# Editing a nanobody against a CENP-V/GFA domain-containing protein

Our target is a CENP-V/GFA domain-containing protein from Sphingomonadales, possibly a single domain of it: MTSRIAHCHCRQLQITTSGEPYAVVMCHCRGCQQRTGAPFGVGAYFKLSDYKIAGKSNPYVRTGASGSPFENRFCPDCGTTVYWLTPFHPDGIGIATGCFEGDDLPAPSRSVWESERHQWVDVPAKDRWLEGRGGAKVAE

Our starting binder is a nanobody, numbered sequentially rather than by an antibody scheme: QLQLVESGGGLVQAGGSLRLSCTASGSMRNSGWFRQGPGKEREFVAYILSSDGATYYADSVKGRFTISRDNAKNTLYLQMNSLKSEDTAVYYCAARTYENPPNIVWGKGTRVTVSS

Computed backbone of the complex, before any changes:
């Protein structure tokens, strides 16, 4: 079983995962752009049985692009947002892929909110949406 | 172990109203309602924050459903108005705990059937 570690900049907030994420999602919405300071965010999603968290985190709840609450969990010492909670993945968490040590996570299988995508950003996923899942799709 | 029990489901005609309740065995953090229709995946319906009472709704129910909670009674409510046949589902109460991580706990569900 693959074991991975994700952590904040100062390592105070850490997540140990086992096995593979059940989804890796590339999101172009403004909220994810603001969270990362980059033109998109990428989250790896793990179910409750597949992670353990150590260290303190503080919440910041924003309205997600789909209208649901998006609860960022950031390190109070260094400010890194390591994971988040969303009603769309109620039985798990999303972990910022950039917080993982190593480079062996699967590539994104889904891309959402491409209506906000910067034109120079290539998308490696086949399941592509202009908005959230269940909305308008990107034409092939 | 936080436990959640839904009540208030039943048969109602289209255009009608129904009020669901969810009684918790202890304090709930952020909490809400989800539903699963026949042959469909479970979907988000409504959510309320424990910190400031801010509410969130799926587009399909916005303006028709109202979530509220009574912290003294550890009870979460869903007022459903102007019901439609597509609202037919098993409705689940869910709450995050105050643990680290703030894991979700689910109720057993209560069935709502909207007849035309």
């Amino acid at each position: 079983m693959t074991s991975r570690i994700a952590h904040c900049h100062c390592r105070q907030l850490q997540i140990t995962t086992s096995g593979e994420p059940y989804a890796v999602v590339m999101c172009h919405c403004r909220g994810c752009q603001q969270r990362t300071g980059a033109p998109f965010g990428v989250g790896a999603y793990f179910k409750l049985s597949d992670y353990k968290i150590a260290g303190k985190s503080n919440p910041y709840v924003r309205t997600g692009a789909s209208g649901s609450p998006f609860e960022n969990r950031f390190c109070p010492d260094c400010g890194t947002t390591v994971y988040w909670l969303t009603p769309f993945h109620p039985d798990g968490i999303g972990i910022a892929t950039g917080c993982f040590e190593g480079d062996d996570l699967p590539a994104p299988s889904r891309s959402v909110w491409e209506s906000e995508r910067h034109q120079w950003v290539d998308v490696p996923a086949k399941d592509r949406w202009l908005e959230g899942r269940g909305g308008a799709k990107v034409a092939e | 172990q936080l436990q959640l029990v839904e009540s208030g489901g039943g048969l109602v005609q289209a255009g009608g109203s129904l009020r669901l309740s969810c009684t918790a065995s202890g304090s709930m953090r952020n909490s809400g309602w989800f539903r699963q229709g026949p042959g469909k995946e479970r979907e988000f319906v409504a959510y309320i924050l424990s910190s400031d009472g801010a509410t969130y709704y799926a587009d399909s129910v916005k303006g028709r459903f109202t979530i509220s909670r009574d912290n003294a009674k550890n009870t979460l409510y869903l007022q459903m108005n102007s019901l439609k046949s597509e609202d037919t589902a098993v409705y689940y109460c869910a709450a995050r705990t105050y643990e680290n991580p703030p894991n979700i706990v689910w109720g057993k569900g209560t069935r709502v059937t909207v007849s035309s």

Every structure and binding outcome here is a computed prediction, not a measurement.

## Y56T+N100R

Introduced into the binder, Y56T+N100R gives a predicted affinity far below that of the start, our running best. Binder Y56 lies against target T63, S68 and P69, while binder N100 hydrogen-bonds to the backbone of target G55. Threonine cannot cover the same surface as a ring, and arginine adds length and positive charge. Either could hurt, but we have no reliable pose to inspect.

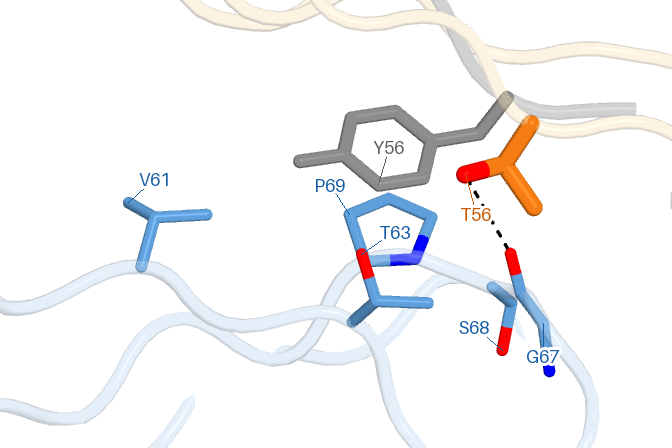
Y56T near target T63, S68 and P69, with the old side chain gray, the new one orange and target residues blue. The close-ups each come from a single predicted structure, whose polar contacts are dashed; the text follows the consensus of the predictions, so the two can differ.

## Y47A+N100D

If we introduce Y47A+N100D, what we see is looser predicted binding. Alanine removes the binder ring that rests on target P69, and aspartate puts a charge where asparagine met the target's G55 backbone. The new complex is uncertain, so we cannot divide the blame.

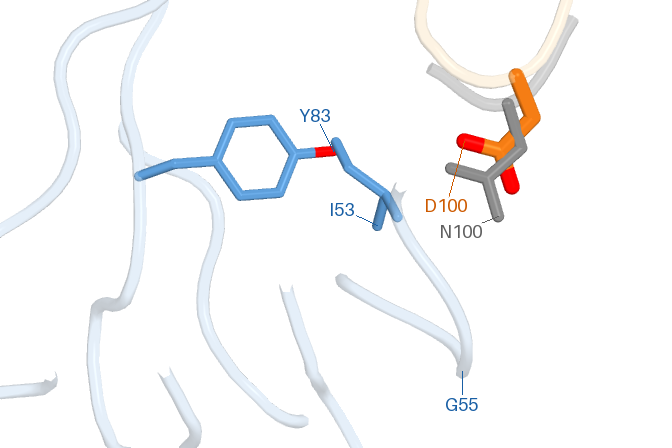
N100D beside target I53, G55 and Y83.

## Y47M+R96L

The Y47M+R96L variant is predicted to bind the target far worse, with no dependable placement. Binder R96 leans on target L85 and hydrogen-bonds to the backbone of target P90. Leucine's side chain cannot make that bond, and flexible methionine may be a poor substitute for a flat ring against target P69.

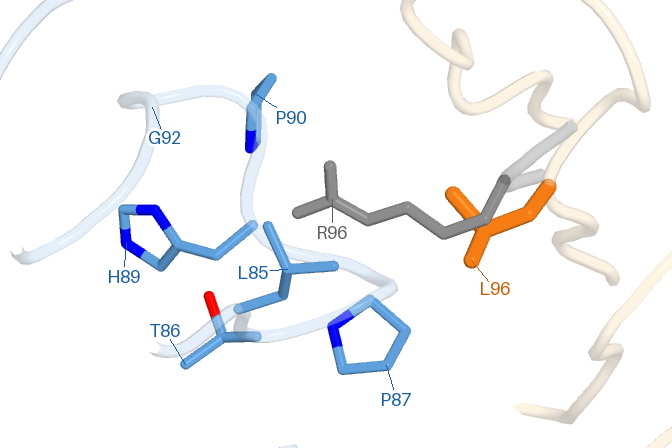
R96L with target L85, P87 and P90.

## Y47P+L49D

With Y47P+L49D in the binder, predicted affinity is severely compromised. The original residues touch target P69 and V61, respectively, both nonpolar. The new contacts are unknown, but burying aspartate against valine would be costly, and proline may distort the binder's backbone.

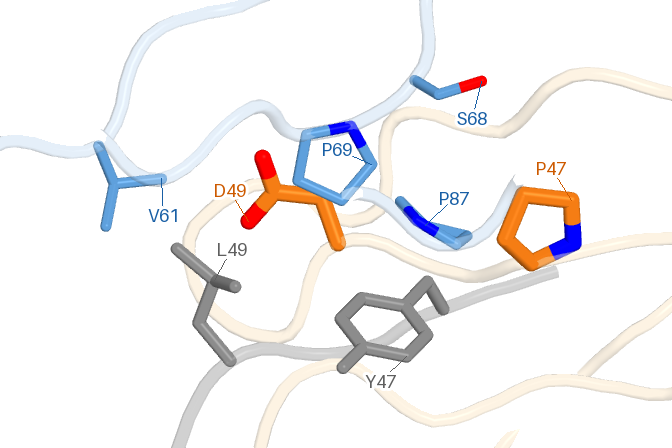
Y47P+L49D facing target V61, P69 and P87.

## Y47F+P102F

If we introduce Y47F+P102F, we see much looser modelled binding and no trustworthy pose. The first edit removes only a hydroxyl from the ring on target P69. The second replaces a compact proline on target L85 with a bulky aromatic group. Crowding is plausible, although the hydroxyl may matter too.

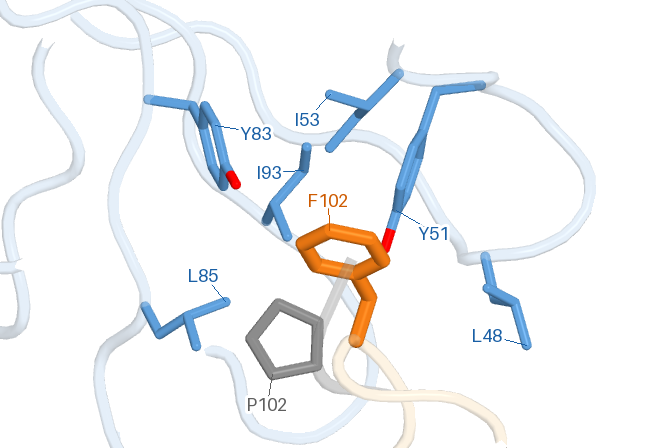
P102F among target L48, Y51, I53, Y83, L85 and I93.

## Y47L+L49I

The Y47L+L49I variant is expected to bind the target worse. Both positions stay hydrophobic, which ought to suit their former partners, target P69 and V61, yet the binder finds no convincing placement. We might infer that this surface cares about shape as well as greasiness.

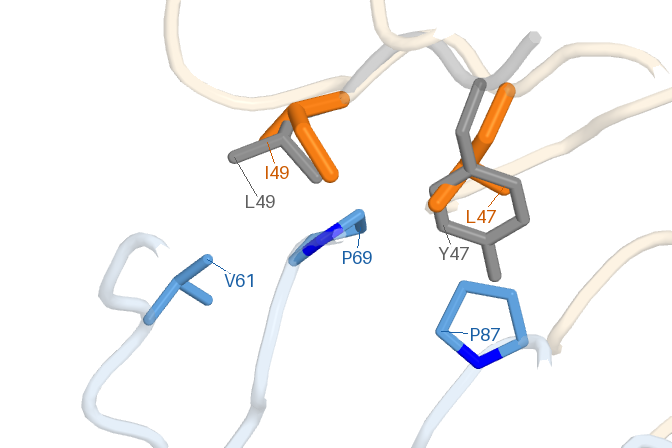
Y47L+L49I alongside target V61, P69 and P87.

## R96K+P101L

Introduced together, R96K+P101L lowers the predicted affinity. Lysine keeps the charge but may not reproduce arginine's bond to the target's P90 backbone. Binder P101 sits against target Y51 and I53, and leucine there would relax the loop's rigidity. Without a clear new pose, both explanations remain guesses.

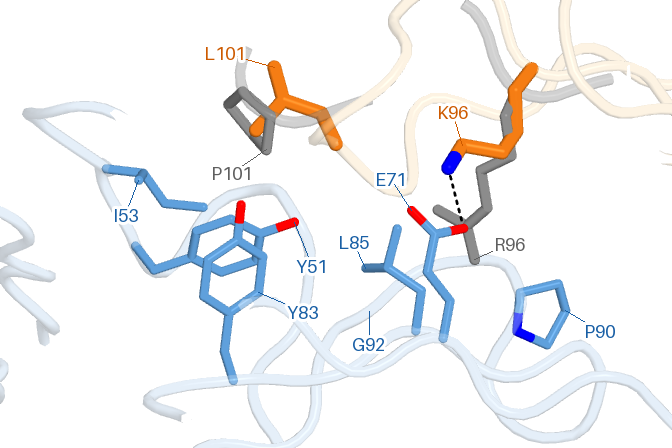
R96K+P101L near target Y51, I53, L85 and P90.

## N103V+I104R

If we introduce N103V+I104R, predicted binding becomes far looser. Binder N103 touches target L48, and binder I104 lies on target P90 and D91. You might expect arginine to pair with that aspartate, but no reliable complex emerges. A nearby opposite charge may not repay lost packing, and valine could contribute to the drop.

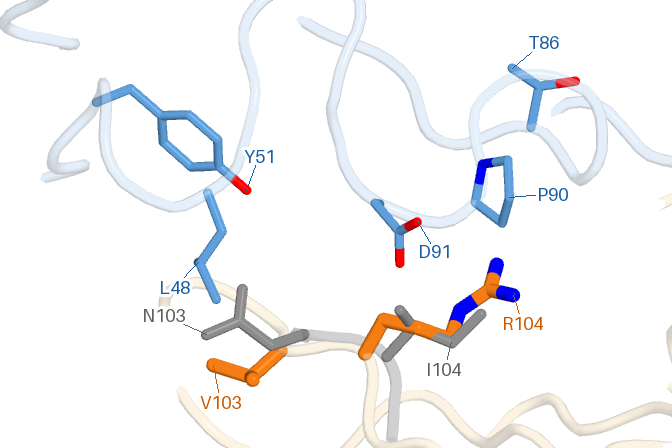
N103V+I104R with target L48, P90 and D91.

## S51K+N100D

The S51K+N100D variant is predicted to bind the target better, and it becomes the running best. Binder position 100 trades its bond to the target's G55 backbone for hydrogen bonds to the backbone and side chain of target S57, plus a salt bridge with target R73. Binder position 51 makes no lasting contact before or after.

The surroundings shift too: binder P102 gains target R73, while binder F44, P101 and N103 let go of target S68, Y51 and L48, respectively. Charge pairing is the likeliest benefit, though neither edit is tested alone. N100D also appeared in a losing design, where Y47A may have outweighed it.

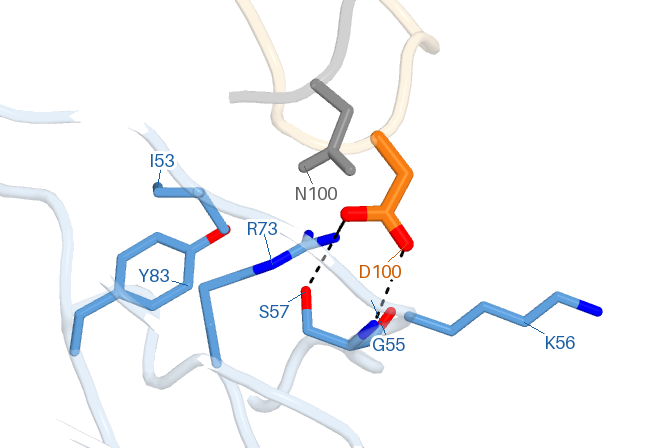
N100D beside target G55, S57 and R73.

## R29H+L49W

Added to this new running best, R29H+L49W gives a sharply reduced predicted affinity and an unresolved pose. Binder R29 forms a salt bridge with target E71, though it also sits near the positive target R73. Histidine is shorter and mostly neutral, so probably loses that bridge. Tryptophan may be too large for leucine's place on target V61 and P69.

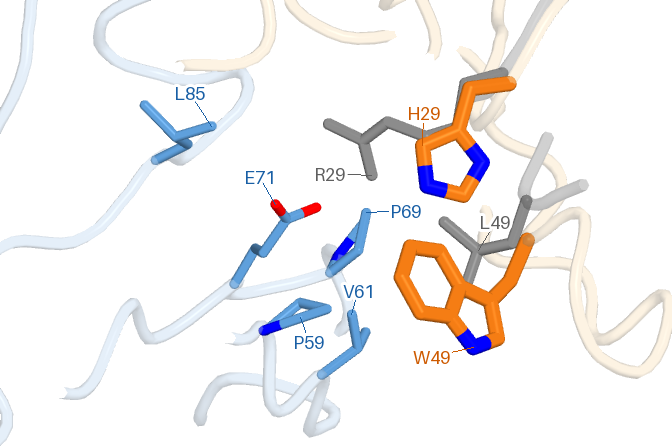
R29H+L49W near target V61, P69 and E71.

## Y47V+Y56F

If we introduce Y47V+Y56F, we see much looser computed binding. In the running best, binder Y47 covers target P69 and P87, and binder Y56 lies along target G67, S68 and P69. We cannot place the variant with confidence, but losing one ring and the other's hydroxyl may weaken the hold around P69.

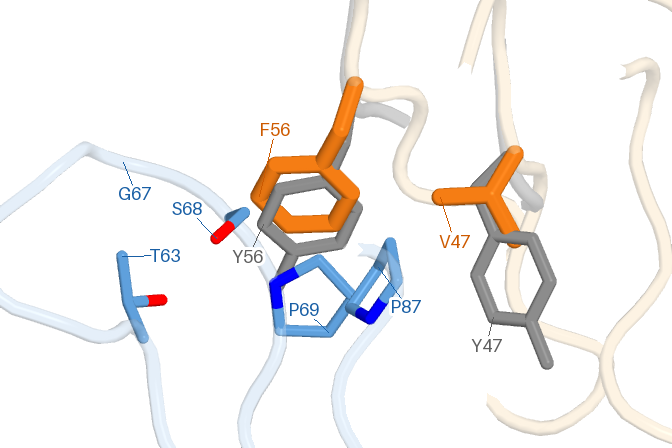
Y47V+Y56F around target G67, S68, P69 and P87.

## R29L+Y56A

The R29L+Y56A variant is predicted to bind far worse. Leucine cannot form a salt bridge with target E71, and alanine is too small to span target G67 through P69. Stripping polar and packing interactions together could explain why no clear pose remains.

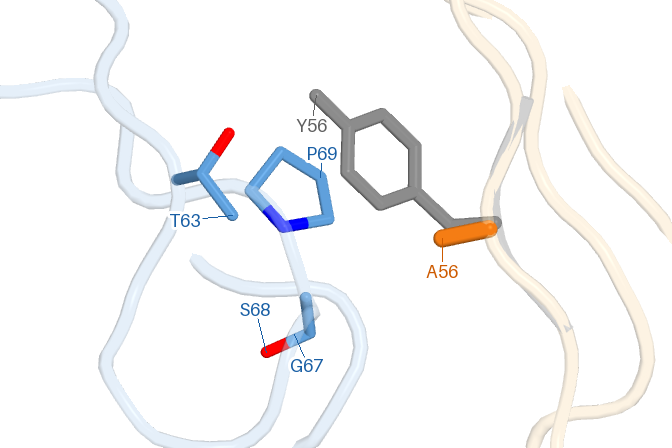
Y56A, laid onto the earlier design's pose, near target G67, S68 and P69.

## Y56A+D100Y

With Y56A+D100Y, modelled affinity is heavily compromised. We again remove a ring from target P69, now also giving up the aspartate that engages target S57 and R73. The new arrangement is uncertain, but a large, neutral tyrosine cannot replace that charge pair.

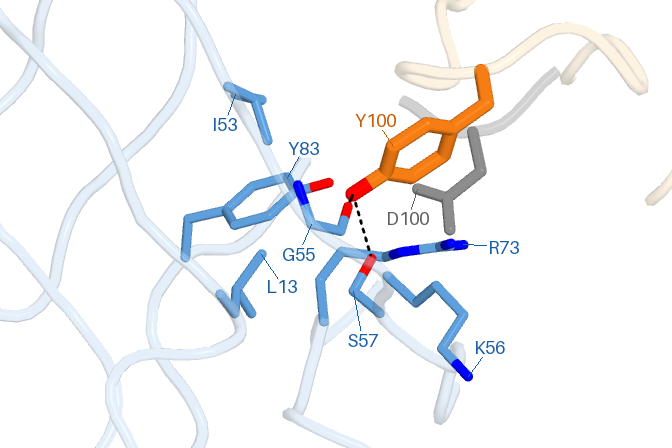
D100Y with target I53, S57, R73 and Y83.

## S50A+P102I

If we introduce S50A+P102I, what we see is tighter predicted binding, so both edits join the running best. Binder P102 touched target R73 and L85; isoleucine instead nestles among target L48, Y51, I53, Y83 and I93. A branched hydrocarbon suits that aliphatic and aromatic pocket. Binder position 50 has no persistent contact either way, though it could help indirectly.

Elsewhere, binder D100 switches its hydrogen bonding from target S57 to target Y51. Binder F44 gains target F88, binder P101 gains target R73, and binder Y56 leaves target S68. The benefit may therefore reflect a broader resettling.

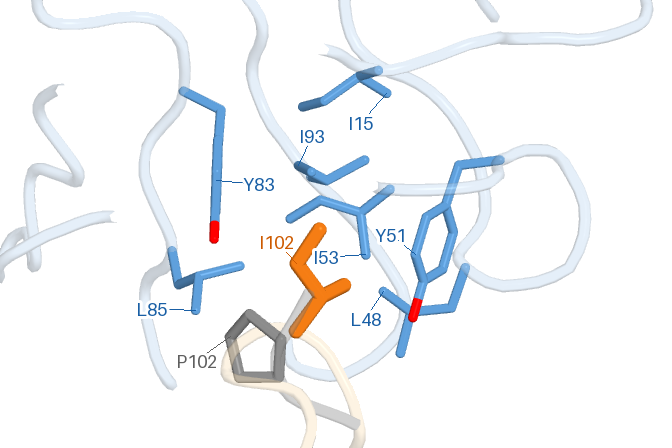
P102I, with the old binder laid onto the new pose, among target L48, Y51, I53, Y83 and I93.

## Y56F+D100I

The Y56F+D100I variant is expected to bind much worse, and its placement is unclear. Isoleucine cannot keep aspartate's hydrogen bond to target Y51. Phenylalanine could in principle still rest on target P69, but both designs containing Y56F fall steeply, so we cannot assume the hydroxyl is dispensable.

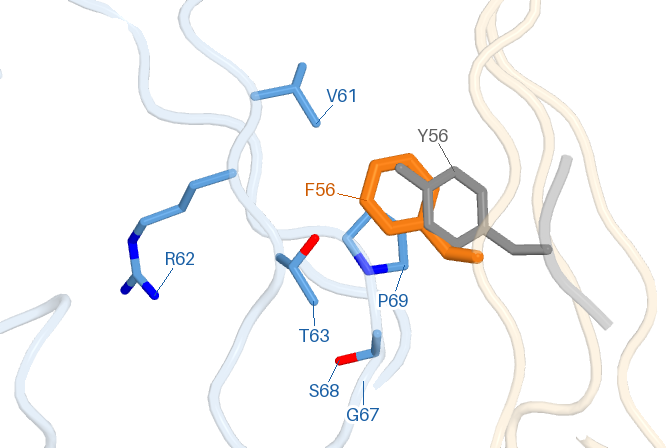
Y56F beside target T63, G67, S68 and P69.

## R29Y+I102A

Introduced into the binder, R29Y+I102A gives improved predicted affinity, and we carry both edits forward. Tyrosine replaces the salt bridge to target E71 with packing on E71 and hydrogen bonds to both E71 and target R73. A neutral hydroxyl can serve acid and base alike, plausibly relieving the repulsion between arginines.

Meanwhile, binder A102 keeps only target Y51 from the pocket, binder D100 loses its bond to that tyrosine, and binder W106 gains a hydrogen bond to target D91. The design advances with an emptier pocket, but we cannot tell whether alanine helps or is merely tolerated.

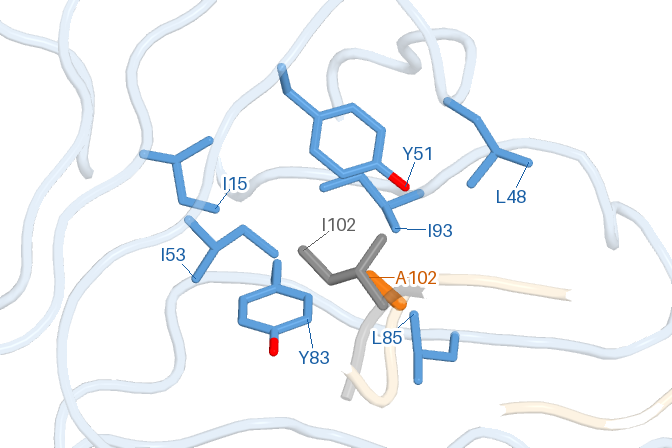
I102A among target L48, Y51, I53, Y83 and I93.

## A102L+I104H

If we introduce A102L+I104H, predicted binding is far looser, with no settled pose. Binder A102 touches target Y51, and binder I104 rests on target P90. Leucine may fit the pocket poorly, or the more polar histidine may be a worse partner for proline.

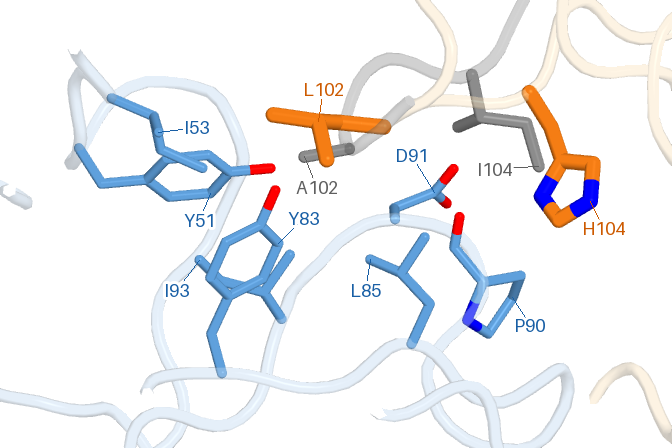
A102L+I104H near target Y51, I53, P90 and D91.

## N30H+A102I

The N30H+A102I variant is predicted to bind the target far worse. Histidine retains a hydrogen bond to target E71, and isoleucine extends the contact with target Y51 to target I53 and Y83. These contacts do not explain the drop. Since isoleucine here belonged to an earlier improvement, we might suspect histidine or the changed surroundings.

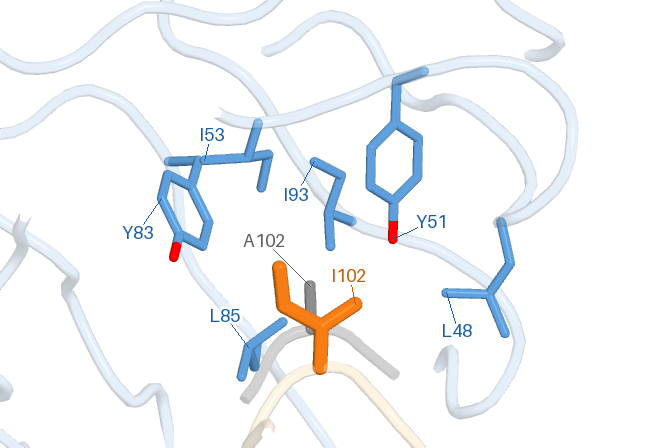
A102I with target Y51, I53 and Y83.

## The overall best design

The best design carries R29Y+S50A+S51K+N100D+P102A and is predicted to bind far better than the start, with a confidently modelled interface.

Here is its sequence: QLQLVESGGGLVQAGGSLRLSCTASGSMYNSGWFRQGPGKEREFVAYILAKDGATYYADSVKGRFTISRDNAKNTLYLQMNSLKSEDTAVYYCAARTYEDPANIVWGKGTRVTVSS

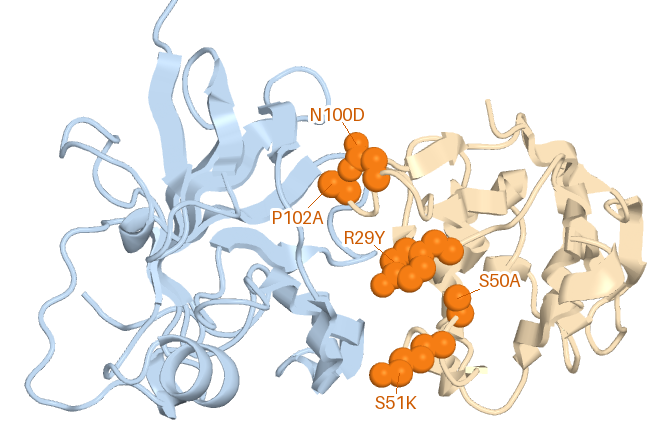
The whole final complex, with the target pale blue, the binder pale orange and side chains that differ from the start as orange spheres.

## What this target wants from a binder

First, the predictions favor aromatic and hydrophobic cover for the target's prolines. Binder Y47 and Y56 meet target P69; binder F34, F44 and Y47 meet target P87; and binder F34, I104 and W106 meet target P90. Alongside them, binder L49 rests on target V61, and binder R96 on target L85.

Second, they favor matched polar partners. Neutral binder Y29 bridges target E71 and R73, with binder N30 also bonding to E71. Target D91 takes a hydrogen bond from binder W106 and a salt bridge from binder R42.

Third, in the binder's long loop, they favor keeping P101, with aspartate at 100, although that aspartate ends without a steady contact. Alanine and isoleucine at 102 each appear in an improved design, so filling the pocket is no guarantee of better predicted binding.

Finally, the predictions argue against replacing binder Y47, L49, Y56, R96 or I104, since even conservative swaps appear only in losing designs. Because edits always come in pairs, those cautions apply most firmly to the combinations we have seen. The favored approach is to preserve that packing and adjust binder positions 29, 100 and 102 around it.